Student: One residue on the target catches my eye: a phenylalanine ring on a helix, with an arginine one turn further along. The target is a monooxygenase from Bordetella trematum, and the starting binder is a nanobody.
Target: MIYEHTQIWVQAGQQQAFEAAARQGLETVIARSKGYIAHELIHDVHDPCHYLLRIEWQTLENHLVDFRQSPAFPQWRAFISDFFQQPPQTAHYCPLTAA
Starting binder: EVQLVESGGGLVQPGGSLRLSCAASGRTDLIILMGWFRQAPGQEREFVALIFLRNGITDYSDSAKGRFTISRDNAKNTVYLQMNSLKPEDTGVYFCAAINRNDPNEFYWGQGTQVTVSS

Structure prediction before any mutation:
């Protein structure tokens, strides 16, 4: 299991429209992708234009190859990128092993 | 209702450069992004690069980063792919693609232009 953490900054006043569009893209594109497990979209308590999108993938390759190299990636971006102030930033994490 | 026409493909030696063009016509006012995919024989189409026409944000596949640059000329409804440091693995048919805002789940595709990198 891999966590994708994607930081998104949206234009002021566009938060509700972004959230509605993101929900549609998550449900119609992301959630139908190979290796998808779950997602959560949350916003920064100190900056209402800043969001964290967490997506759980079975493997890193499910995100970086199966999704990112496919037509699904531009389809996903088409829902949301008009709202962006700046390019999103993505990092990947794996769960810690229980100690 | 959107038509895409690619040009600029050809045969080039390894290390060479090509510039692909894609002109959009029809209902171009609804296009939100344009981009490039490529397809080698027997393989699926692979994402290469995209650009959002309104804000100019770009993104690239890992294989394209640092070697390819996507750009736009909104007045001509045209996007370009500048391909530098070409390698044999870049060989394939390069397709222009577009998505409009009314149906983000549907691509418009061009006919493709052949790029061949060989000595």
């Amino acid at each position: 299991m891999i966590y994708e953490h994607t930081q998104i900054w949206v234009q002021a006043g566009q938060q509700q429209a972004f959230e509605a569009a993101a929900r549609q893209g998550l449900e119609t594109v992301i959630a139908r992708s190979k290796g998808y497990i779950a997602h959560e979209l949350i916003h920064d308590v100190h900056d209402p234009c800043h969001y964290l999108l967490r997506i759980e993938w079975q493997t890193l390759e499910n995100h970086l190859v199966d999704f990112r190299q496919s037509p699904a990636f531009p389809q996903w971006r088409a829902f949301i990128s008009d709202f962006f102030q700046q390019p999103p930033q993505t990092a990947h994490y794996c769960p810690l092993t229980a100690a | 209702e959107v038509q895409l026409v690619e040009s600029g493909g050809g045969l080039v030696q390894p290390g060479g450069s090509l510039r692909l063009s894609c002109a959009a016509s029809g209902r171009t006012d609804l296009i939100i992004l344009m981009g490039w995919f490529r397809q080698a024989p027997g393989q699926e189409r692979e994402f290469v690069a995209l650009i959002f026409l309104r804000n100019g944000i770009t993104d690239y596949s890992d294989s394209a980063k640092g070697r390819f640059t996507i750009s736009r000329d909104n007045a001509k409804n045209t996007v370009y792919l500048q391909m530098n440091s070409l390698k044999p693995e870049d060989t394939g048919v390069y397709f222009c693609a577009a998505i409009n805002r009314n149906d983000p789940n549907e691509f418009y595709w061009g006919q493709g232009t052949q790029v061949t990198v060989s000595s």
The ring is Phe73 and the arginine is Arg77. What does the starting binder put against them?

Tutor: Leu50 and Phe47 of the binder lie against Phe73, and Asp59 pairs its negative charge with Arg77 and with Arg68 of the target. Around them the site mixes greasy residues (Pro74, Ala78, Phe79) with polar or charged ones (Gln75, Ser81, Asp82). All of this, outcomes included, is what a structure prediction model leads us to expect, and real binding may differ. Binder numbers simply count along the chain. Each mutant is compared with the incumbent, the best design so far, and replaces it only if predicted to be better.

Student: Start with a double mutant: isoleucine 32 to tryptophan in CDR1 and isoleucine 57 to methionine in CDR2. Does the binder bind the target better with both?

Tutor: No, far worse, by prediction, so the starting design stays the incumbent. Trp32 keeps Ile32's contact with the target's Ala78 and adds one with Asp82, while Met57 still meets Phe84 as Ile57 does. The losses are at neighbours: Leu33 leaves Pro74, Ile99 leaves Gln75, and Asn55 loses its hydrogen bond to the backbone of Ser81. Perhaps the bulkier tryptophan disturbs them, but the two mutations can't be separated here.

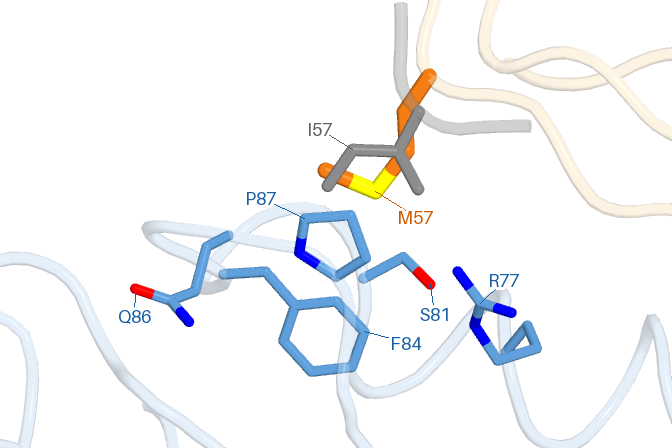
Isoleucine 57 to methionine, with the old side chain in gray, the new one in orange and the target's Arg77, Ser81, Phe84, Gln86 and Pro87 in blue. The close-ups each come from a single predicted structure, whose polar contacts are dashed; the text follows the consensus of the predictions, so the two can differ.

Student: Next is asparagine 105 to glutamine, in CDR3. Will the target be bound less tightly after it?

Tutor: No, more tightly, the model predicts, and this mutant becomes the incumbent. In both versions the backbone of residue 105 hydrogen-bonds to the target's Gln75. Gln105 adds a hydrogen bond to Thr28. A likely reason is that the longer side chain keeps the polar amide but reaches a polar partner that asparagine doesn't.

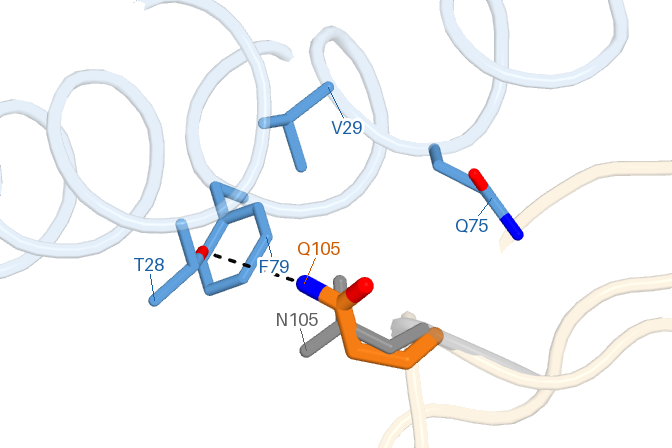
Asparagine 105 to glutamine, beside the target's Thr28, Val29, Gln75 and Phe79.

Student: How would leucine 33 to isoleucine, in CDR1, change the binder's engagement with the target?

Tutor: It is predicted to weaken engagement severely, so the incumbent stays. Leu33 sits against the target's Pro74 and Ala78; Ile33 keeps only Ala78, and Phe52 nearby loses its own contact with Ala78. The two side chains are equally greasy and equal in size, so shape is the probable culprit, although the lost contacts look small for so large a drop.

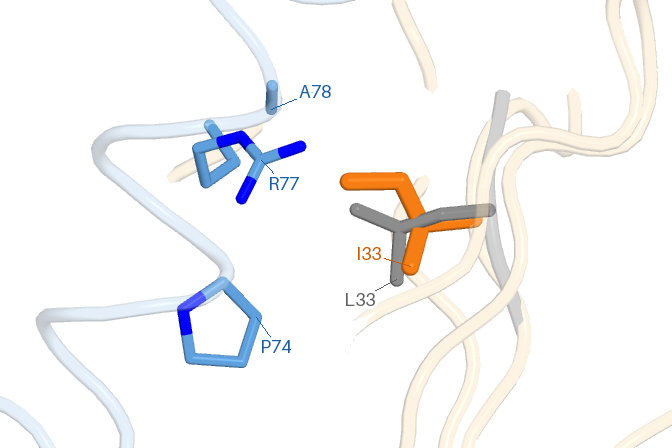
Leucine 33 to isoleucine, with the target's Pro74, Arg77 and Ala78.

Student: Does the binder bind better with leucine 50 to valine, in CDR2?

Tutor: About the same, according to the prediction, so it isn't carried forward. Leu50 rests on Phe73 and Pro74 of the target, and the shorter Val50 holds no lasting contact. Phe52 also leaves Ala78, and Ile99 leaves Pro74. Against that, Arg54 settles against Asp82 and Arg101 forms a salt bridge with it. These gains may offset the losses.

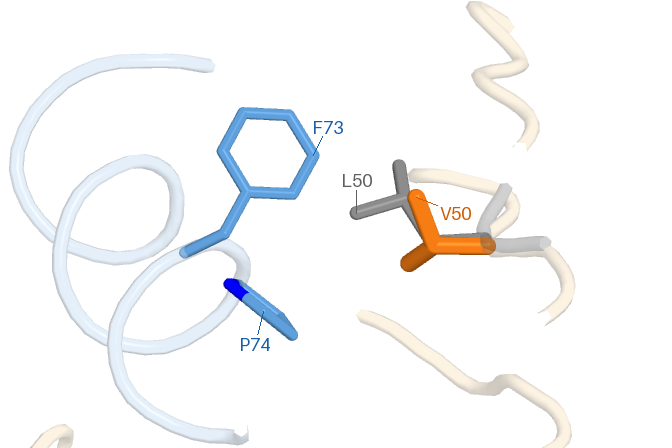
Leucine 50 to valine, with the target's Phe73 and Pro74.

Student: Now a pair in CDR3: glutamine 105 to arginine and phenylalanine 107 to threonine. Will the target be bound less tightly?

Tutor: No, more tightly, as predicted, and the pair joins the incumbent. Arg105 gives up the hydrogen bond to Thr28, keeps the backbone one to Gln75, and lies along Phe79. Phe107 touches Pro71, Pro74 and Gln75 of the target; Thr107 replaces all that with a hydrogen bond to Gln75. Trp109 picks up Pro71, while Asn55 loses Ser81 and Ile57 loses Phe84 and Pro87. A small polar side chain plausibly suits the polar Gln75, but the credit belongs to the pair.

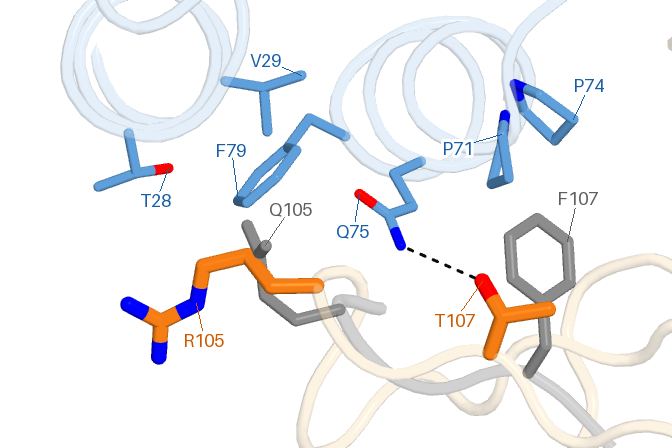
Glutamine 105 to arginine and phenylalanine 107 to threonine, with the target's Thr28, Val29, Pro71, Pro74, Gln75 and Phe79.

Student: How would isoleucine 32 to valine, in CDR1, change engagement?

Tutor: It is expected to leave engagement unchanged, and the incumbent stands. In this incumbent Ile32 only grazes the target's Ala78 and Asp82, and Val32 does the same. Ile99 gains a contact with Ala78. Trimming a greasy side chain that touches so little probably has little to cost.

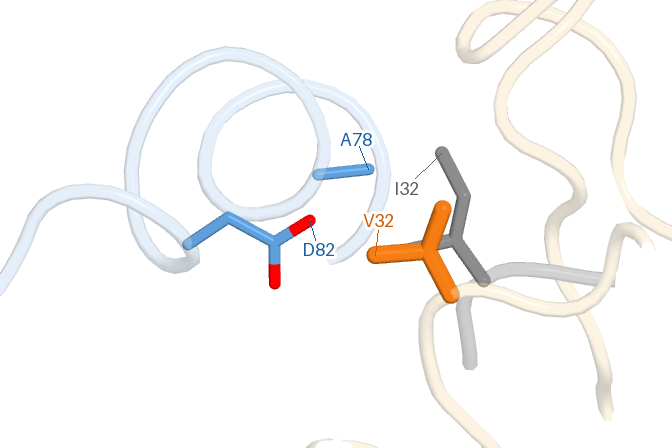
Isoleucine 32 to valine, with the target's Ala78 and Asp82.

Student: Does the binder bind better with arginine 54 to valine in CDR2 together with proline 104 to threonine in CDR3?

Tutor: No, worse, on the model's reckoning, so the incumbent is kept. Arg54 makes a salt bridge with the target's Asp82, which the uncharged Val54 can't make. Pro104 lies against Phe79, whereas Thr104 sits on Ala78 instead. Ile32 gains Ala78, Ile57 gains Phe84 and Asn55 recovers its hydrogen bond to the backbone of Ser81. Losing both original contacts at once may outweigh those gains, but this mutant can't say which loss matters.

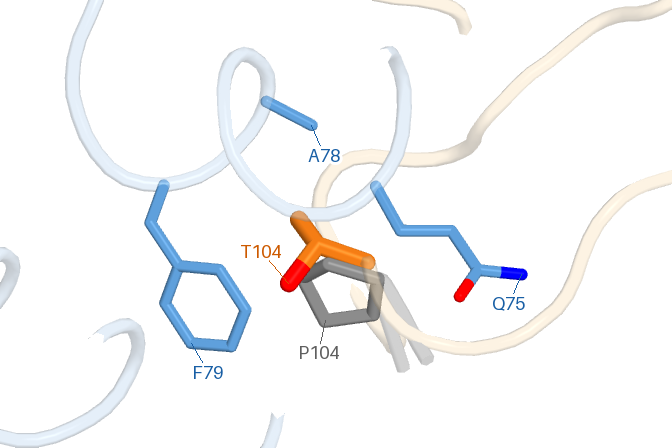
Proline 104 to threonine, with the target's Gln75, Ala78 and Phe79.

Student: Will the target be bound less tightly after leucine 50 to glutamate, in CDR2?

Tutor: Yes, less tightly, the prediction says, and the incumbent remains. Glu50 gains a salt bridge with the target's Arg77 but abandons Phe73 and Pro74, even as Ile32 and Ile99 both pick up Ala78. Valine here also loses Phe73 and Pro74 without a predicted penalty, so the likelier problem is putting a charge in a greasy spot.

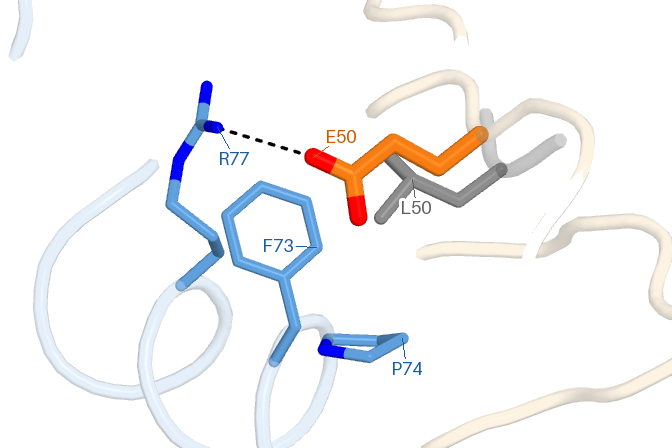
Leucine 50 to glutamate, with the target's Phe73, Pro74 and Arg77.

Student: How would aspartate 59 to proline, at the end of CDR2, change engagement?

Tutor: It is predicted to weaken engagement drastically, so it is not kept. Asp59 forms salt bridges with the target's Arg68 and Arg77 and also touches Phe73. With Pro59 the model can't settle on how the binder sits, so there are no new contacts worth reading. The natural inference is that two arginines lose their negative partner, and proline has no charge to offer.

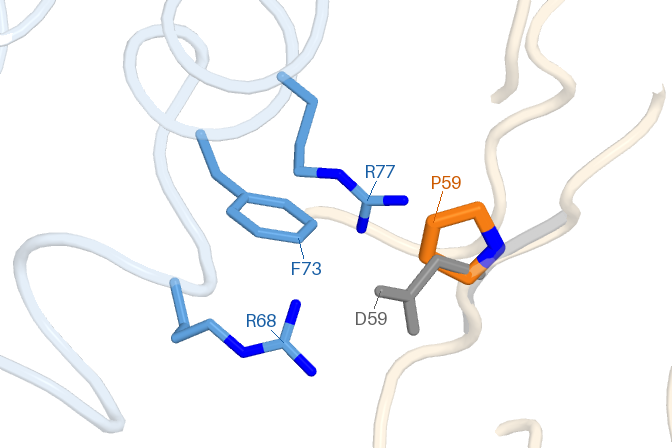
Aspartate 59 to proline, laid onto the earlier design's pose, with the target's Arg68, Phe73 and Arg77.

Student: Does the binder bind better with leucine 50 to phenylalanine?

Tutor: About the same, by prediction; the incumbent holds. Phe50 keeps Leu50's contacts with Phe73 and Pro74 of the target and adds Arg77, and Ile57 gains Phe84. A larger greasy side chain seems to be tolerated here, though the contacts don't show why the extra ones bring no gain.

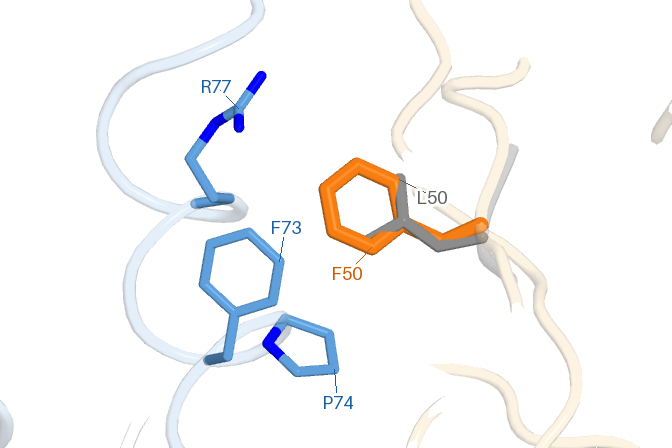
Leucine 50 to phenylalanine, with the target's Phe73, Pro74 and Arg77.

Student: Will the target be bound less tightly after isoleucine 99 to leucine, in CDR3?

Tutor: Yes, much less tightly, the model expects, so the incumbent stays. Yet the contacts hardly show it: both side chains meet the target's Pro74 and Gln75, and Ile32 even gains Ala78. Leucine is just as greasy but differently shaped, so a poorer fit is possible. The listed contacts don't explain the drop.

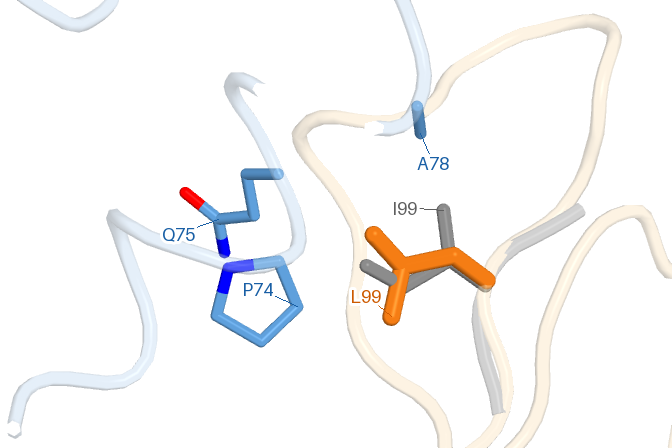
Isoleucine 99 to leucine, with the target's Pro74, Gln75 and Ala78.

Student: How would isoleucine 32 to leucine change engagement?

Tutor: Engagement is predicted to stay as it is, and so does the incumbent. Ile32 only skims Ala78 and Asp82 of the target, while Leu32 sits more firmly on Ala78. One greasy side chain replaces another of the same size, which probably changes little.

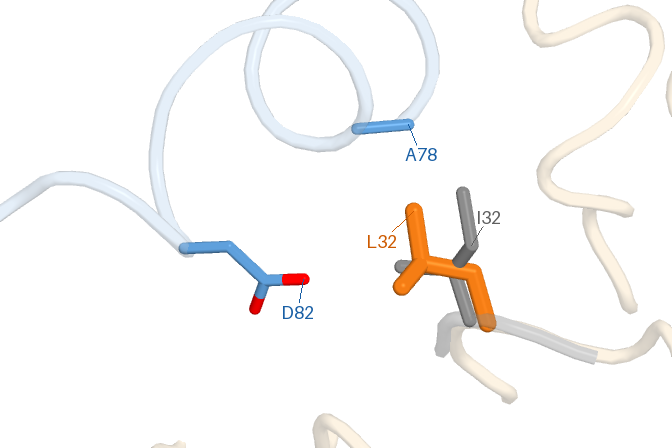
Isoleucine 32 to leucine, with the target's Ala78 and Asp82.

Student: Does the binder bind better with asparagine 55 to leucine in CDR2 and proline 104 to tyrosine in CDR3?

Tutor: About the same, in the model's view, so neither is carried forward. Asn55 lightly brushes the target's Ser81 and Asp82; Leu55 brushes Gln11 instead. Tyr104 keeps Pro104's contact with Phe79 and adds Ala78. Ile32 also gains Ala78, but Arg105 loses Phe79. The aromatic ring's extra contact may simply be balanced by what Arg105 gives up.

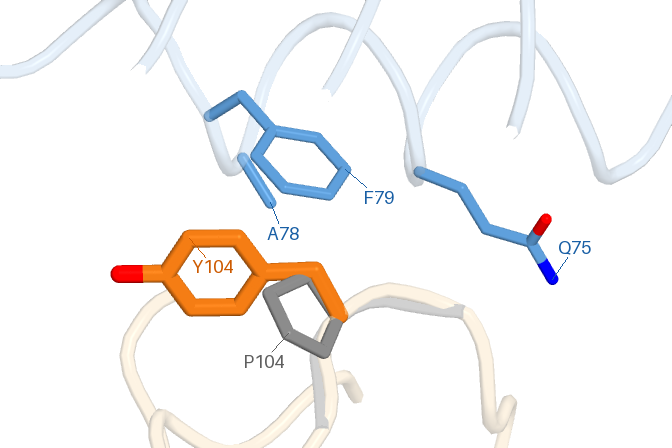
Proline 104 to tyrosine, with the target's Gln75, Ala78 and Phe79.

Student: Another CDR3 pair: proline 104 to asparagine and arginine 105 to tyrosine. Will the target be bound less tightly?

Tutor: Yes, less tightly, as modelled, and the incumbent is unchanged. Asn104 holds nothing steadily, so Pro104's contact with the target's Phe79 goes. Tyr105 keeps the backbone hydrogen bond to Gln75 and touches both Ala78 and Phe79. Ile32 and Ile99 gain Ala78, but Thr107 loses its hydrogen bond to Gln75. That loss and the idle, polar Asn104 may both contribute; the pair doesn't separate them.

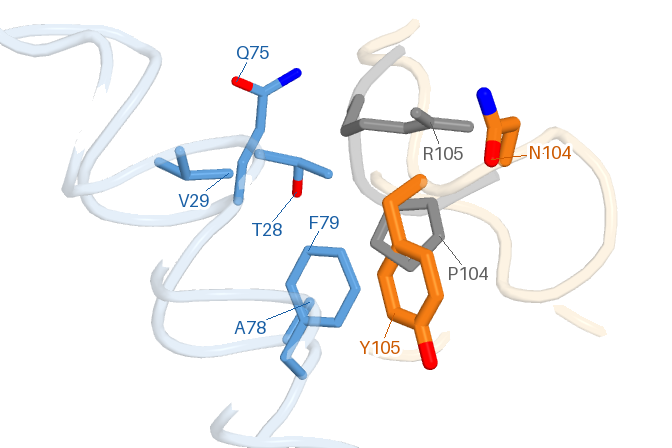
Proline 104 to asparagine and arginine 105 to tyrosine, with the target's Thr28, Val29, Gln75, Ala78 and Phe79.

Student: How would proline 104 to valine, on its own, change engagement?

Tutor: No change is predicted, so the incumbent stands. Val104 stays on the target's Phe79 and adds Ala78. Asn55 regains its hydrogen bond to the backbone of Ser81, and Ile57 regains Phe84. Swapping one small greasy residue for another probably preserves what matters, though the added contacts earn nothing visible.

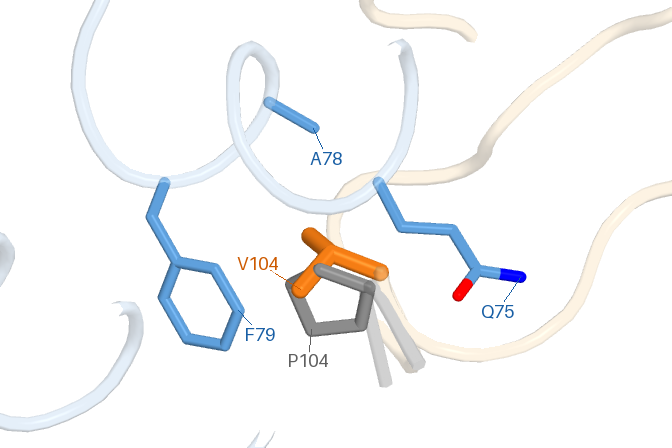
Proline 104 to valine, with the target's Gln75, Ala78 and Phe79.

Student: Does the binder bind better with arginine 54 to glycine, in CDR2?

Tutor: About the same, the prediction suggests, and the incumbent stays. Arg54's salt bridge with the target's Asp82 disappears, since glycine has no side chain to replace it. That charge pair therefore seems to add little on its own, and the contacts don't show why.

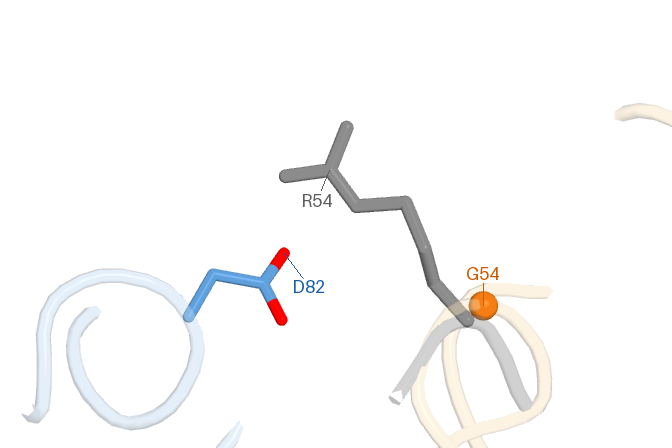
Arginine 54 to glycine, with the target's Asp82.

Student: Will the target be bound less tightly after phenylalanine 52 to asparagine, in CDR2?

Tutor: No, more tightly, by the model's estimate, and this mutant becomes the incumbent. Phe52 lies against the target's Arg77, Ala78 and Ser81; Asn52 hydrogen-bonds to Ser81 and Asp82. Leu33 and Leu50 shift onto Arg77, leaving Pro74 and Phe73 respectively, and Glu46 gains Gln69. Asp59 loses its salt bridge with Arg68. A polar amide probably suits a serine and an aspartate better than a greasy ring does.

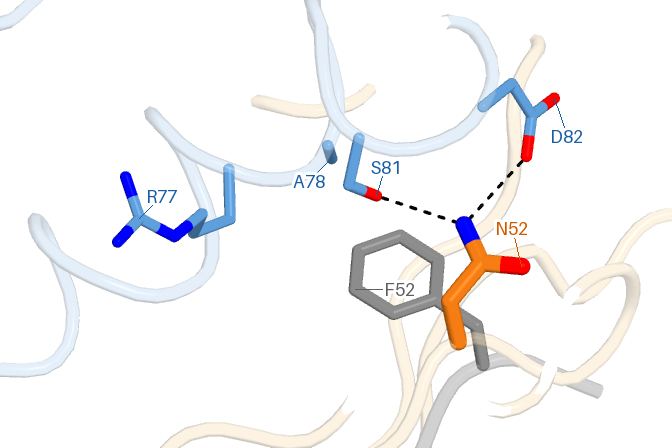
Phenylalanine 52 to asparagine, with the target's Arg77, Ala78, Ser81 and Asp82.

Student: How would proline 104 to histidine change engagement with this incumbent?

Tutor: It is predicted to make no difference, so the incumbent is kept. Pro104 and His104 both lie on the target's Ala78 and Phe79, and His104 adds hydrogen bonds to the backbone of those two residues. Keeping the same footing may be what holds the outcome level; why the new bonds add nothing isn't clear from the contacts.

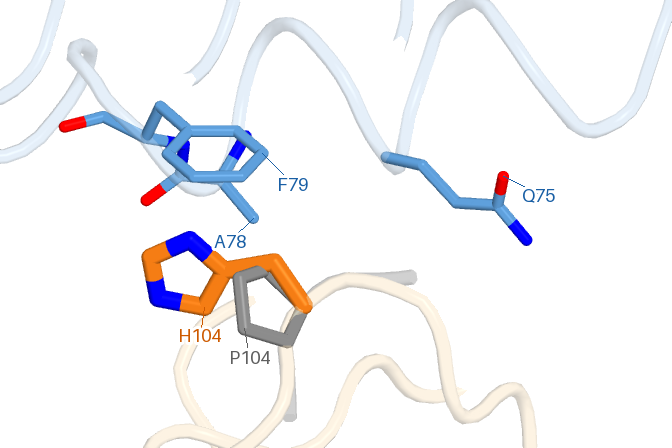
Proline 104 to histidine, with the target's Gln75, Ala78 and Phe79.

Student: So which design ends up best overall?

Tutor: The incumbent carrying asparagine 52, arginine 105 and threonine 107, which is predicted to bind far better than the starting design.
Final binder: EVQLVESGGGLVQPGGSLRLSCAASGRTDLIILMGWFRQAPGQEREFVALINLRNGITDYSDSAKGRFTISRDNAKNTVYLQMNSLKPEDTGVYFCAAINRNDPRETYWGQGTQVTVSS

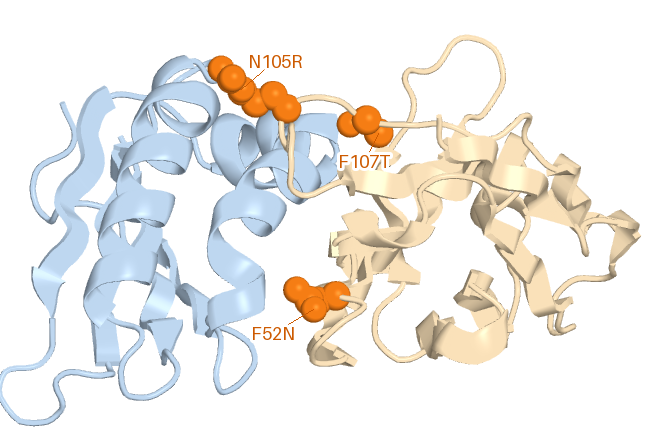
The whole final complex, with the target in pale blue, the binder in pale orange and the side chains that differ from the start as orange spheres.

Student: What, then, does this target want from a binder?

Tutor: The predictions favor a greasy core with polar contacts placed around it. At the core, they favor leucine at 33 and isoleucine at 99, near Pro74 and Ala78 of the target; even swapping leucine and isoleucine is costly at either position. Position 50, by Phe73, Pro74 and Arg77, accepts valine, leucine or phenylalanine, but not glutamate.

Among the polar contacts, Asp59 answers Arg77, and proline there is best avoided. Asparagine at 52 suits Ser81 and Asp82. At 105 and 107, arginine and threonine do well together beside Gln75, though their shares are unknown; glutamine at 105 also improves on asparagine by itself.

Other positions are more forgiving. Position 32 takes isoleucine, valine or leucine, while tryptophan has been seen only in a poor pair. Position 104 tolerates proline, valine or histidine, and tyrosine in a pair, all of which stay on Phe79; threonine and asparagine, which leave it, appear only in weaker pairs, so the blame is unproven. Arg54 can become glycine without a predicted cost. The broad advice is to match greasy with greasy and polar with polar, and not to count on an extra contact to bring tighter binding.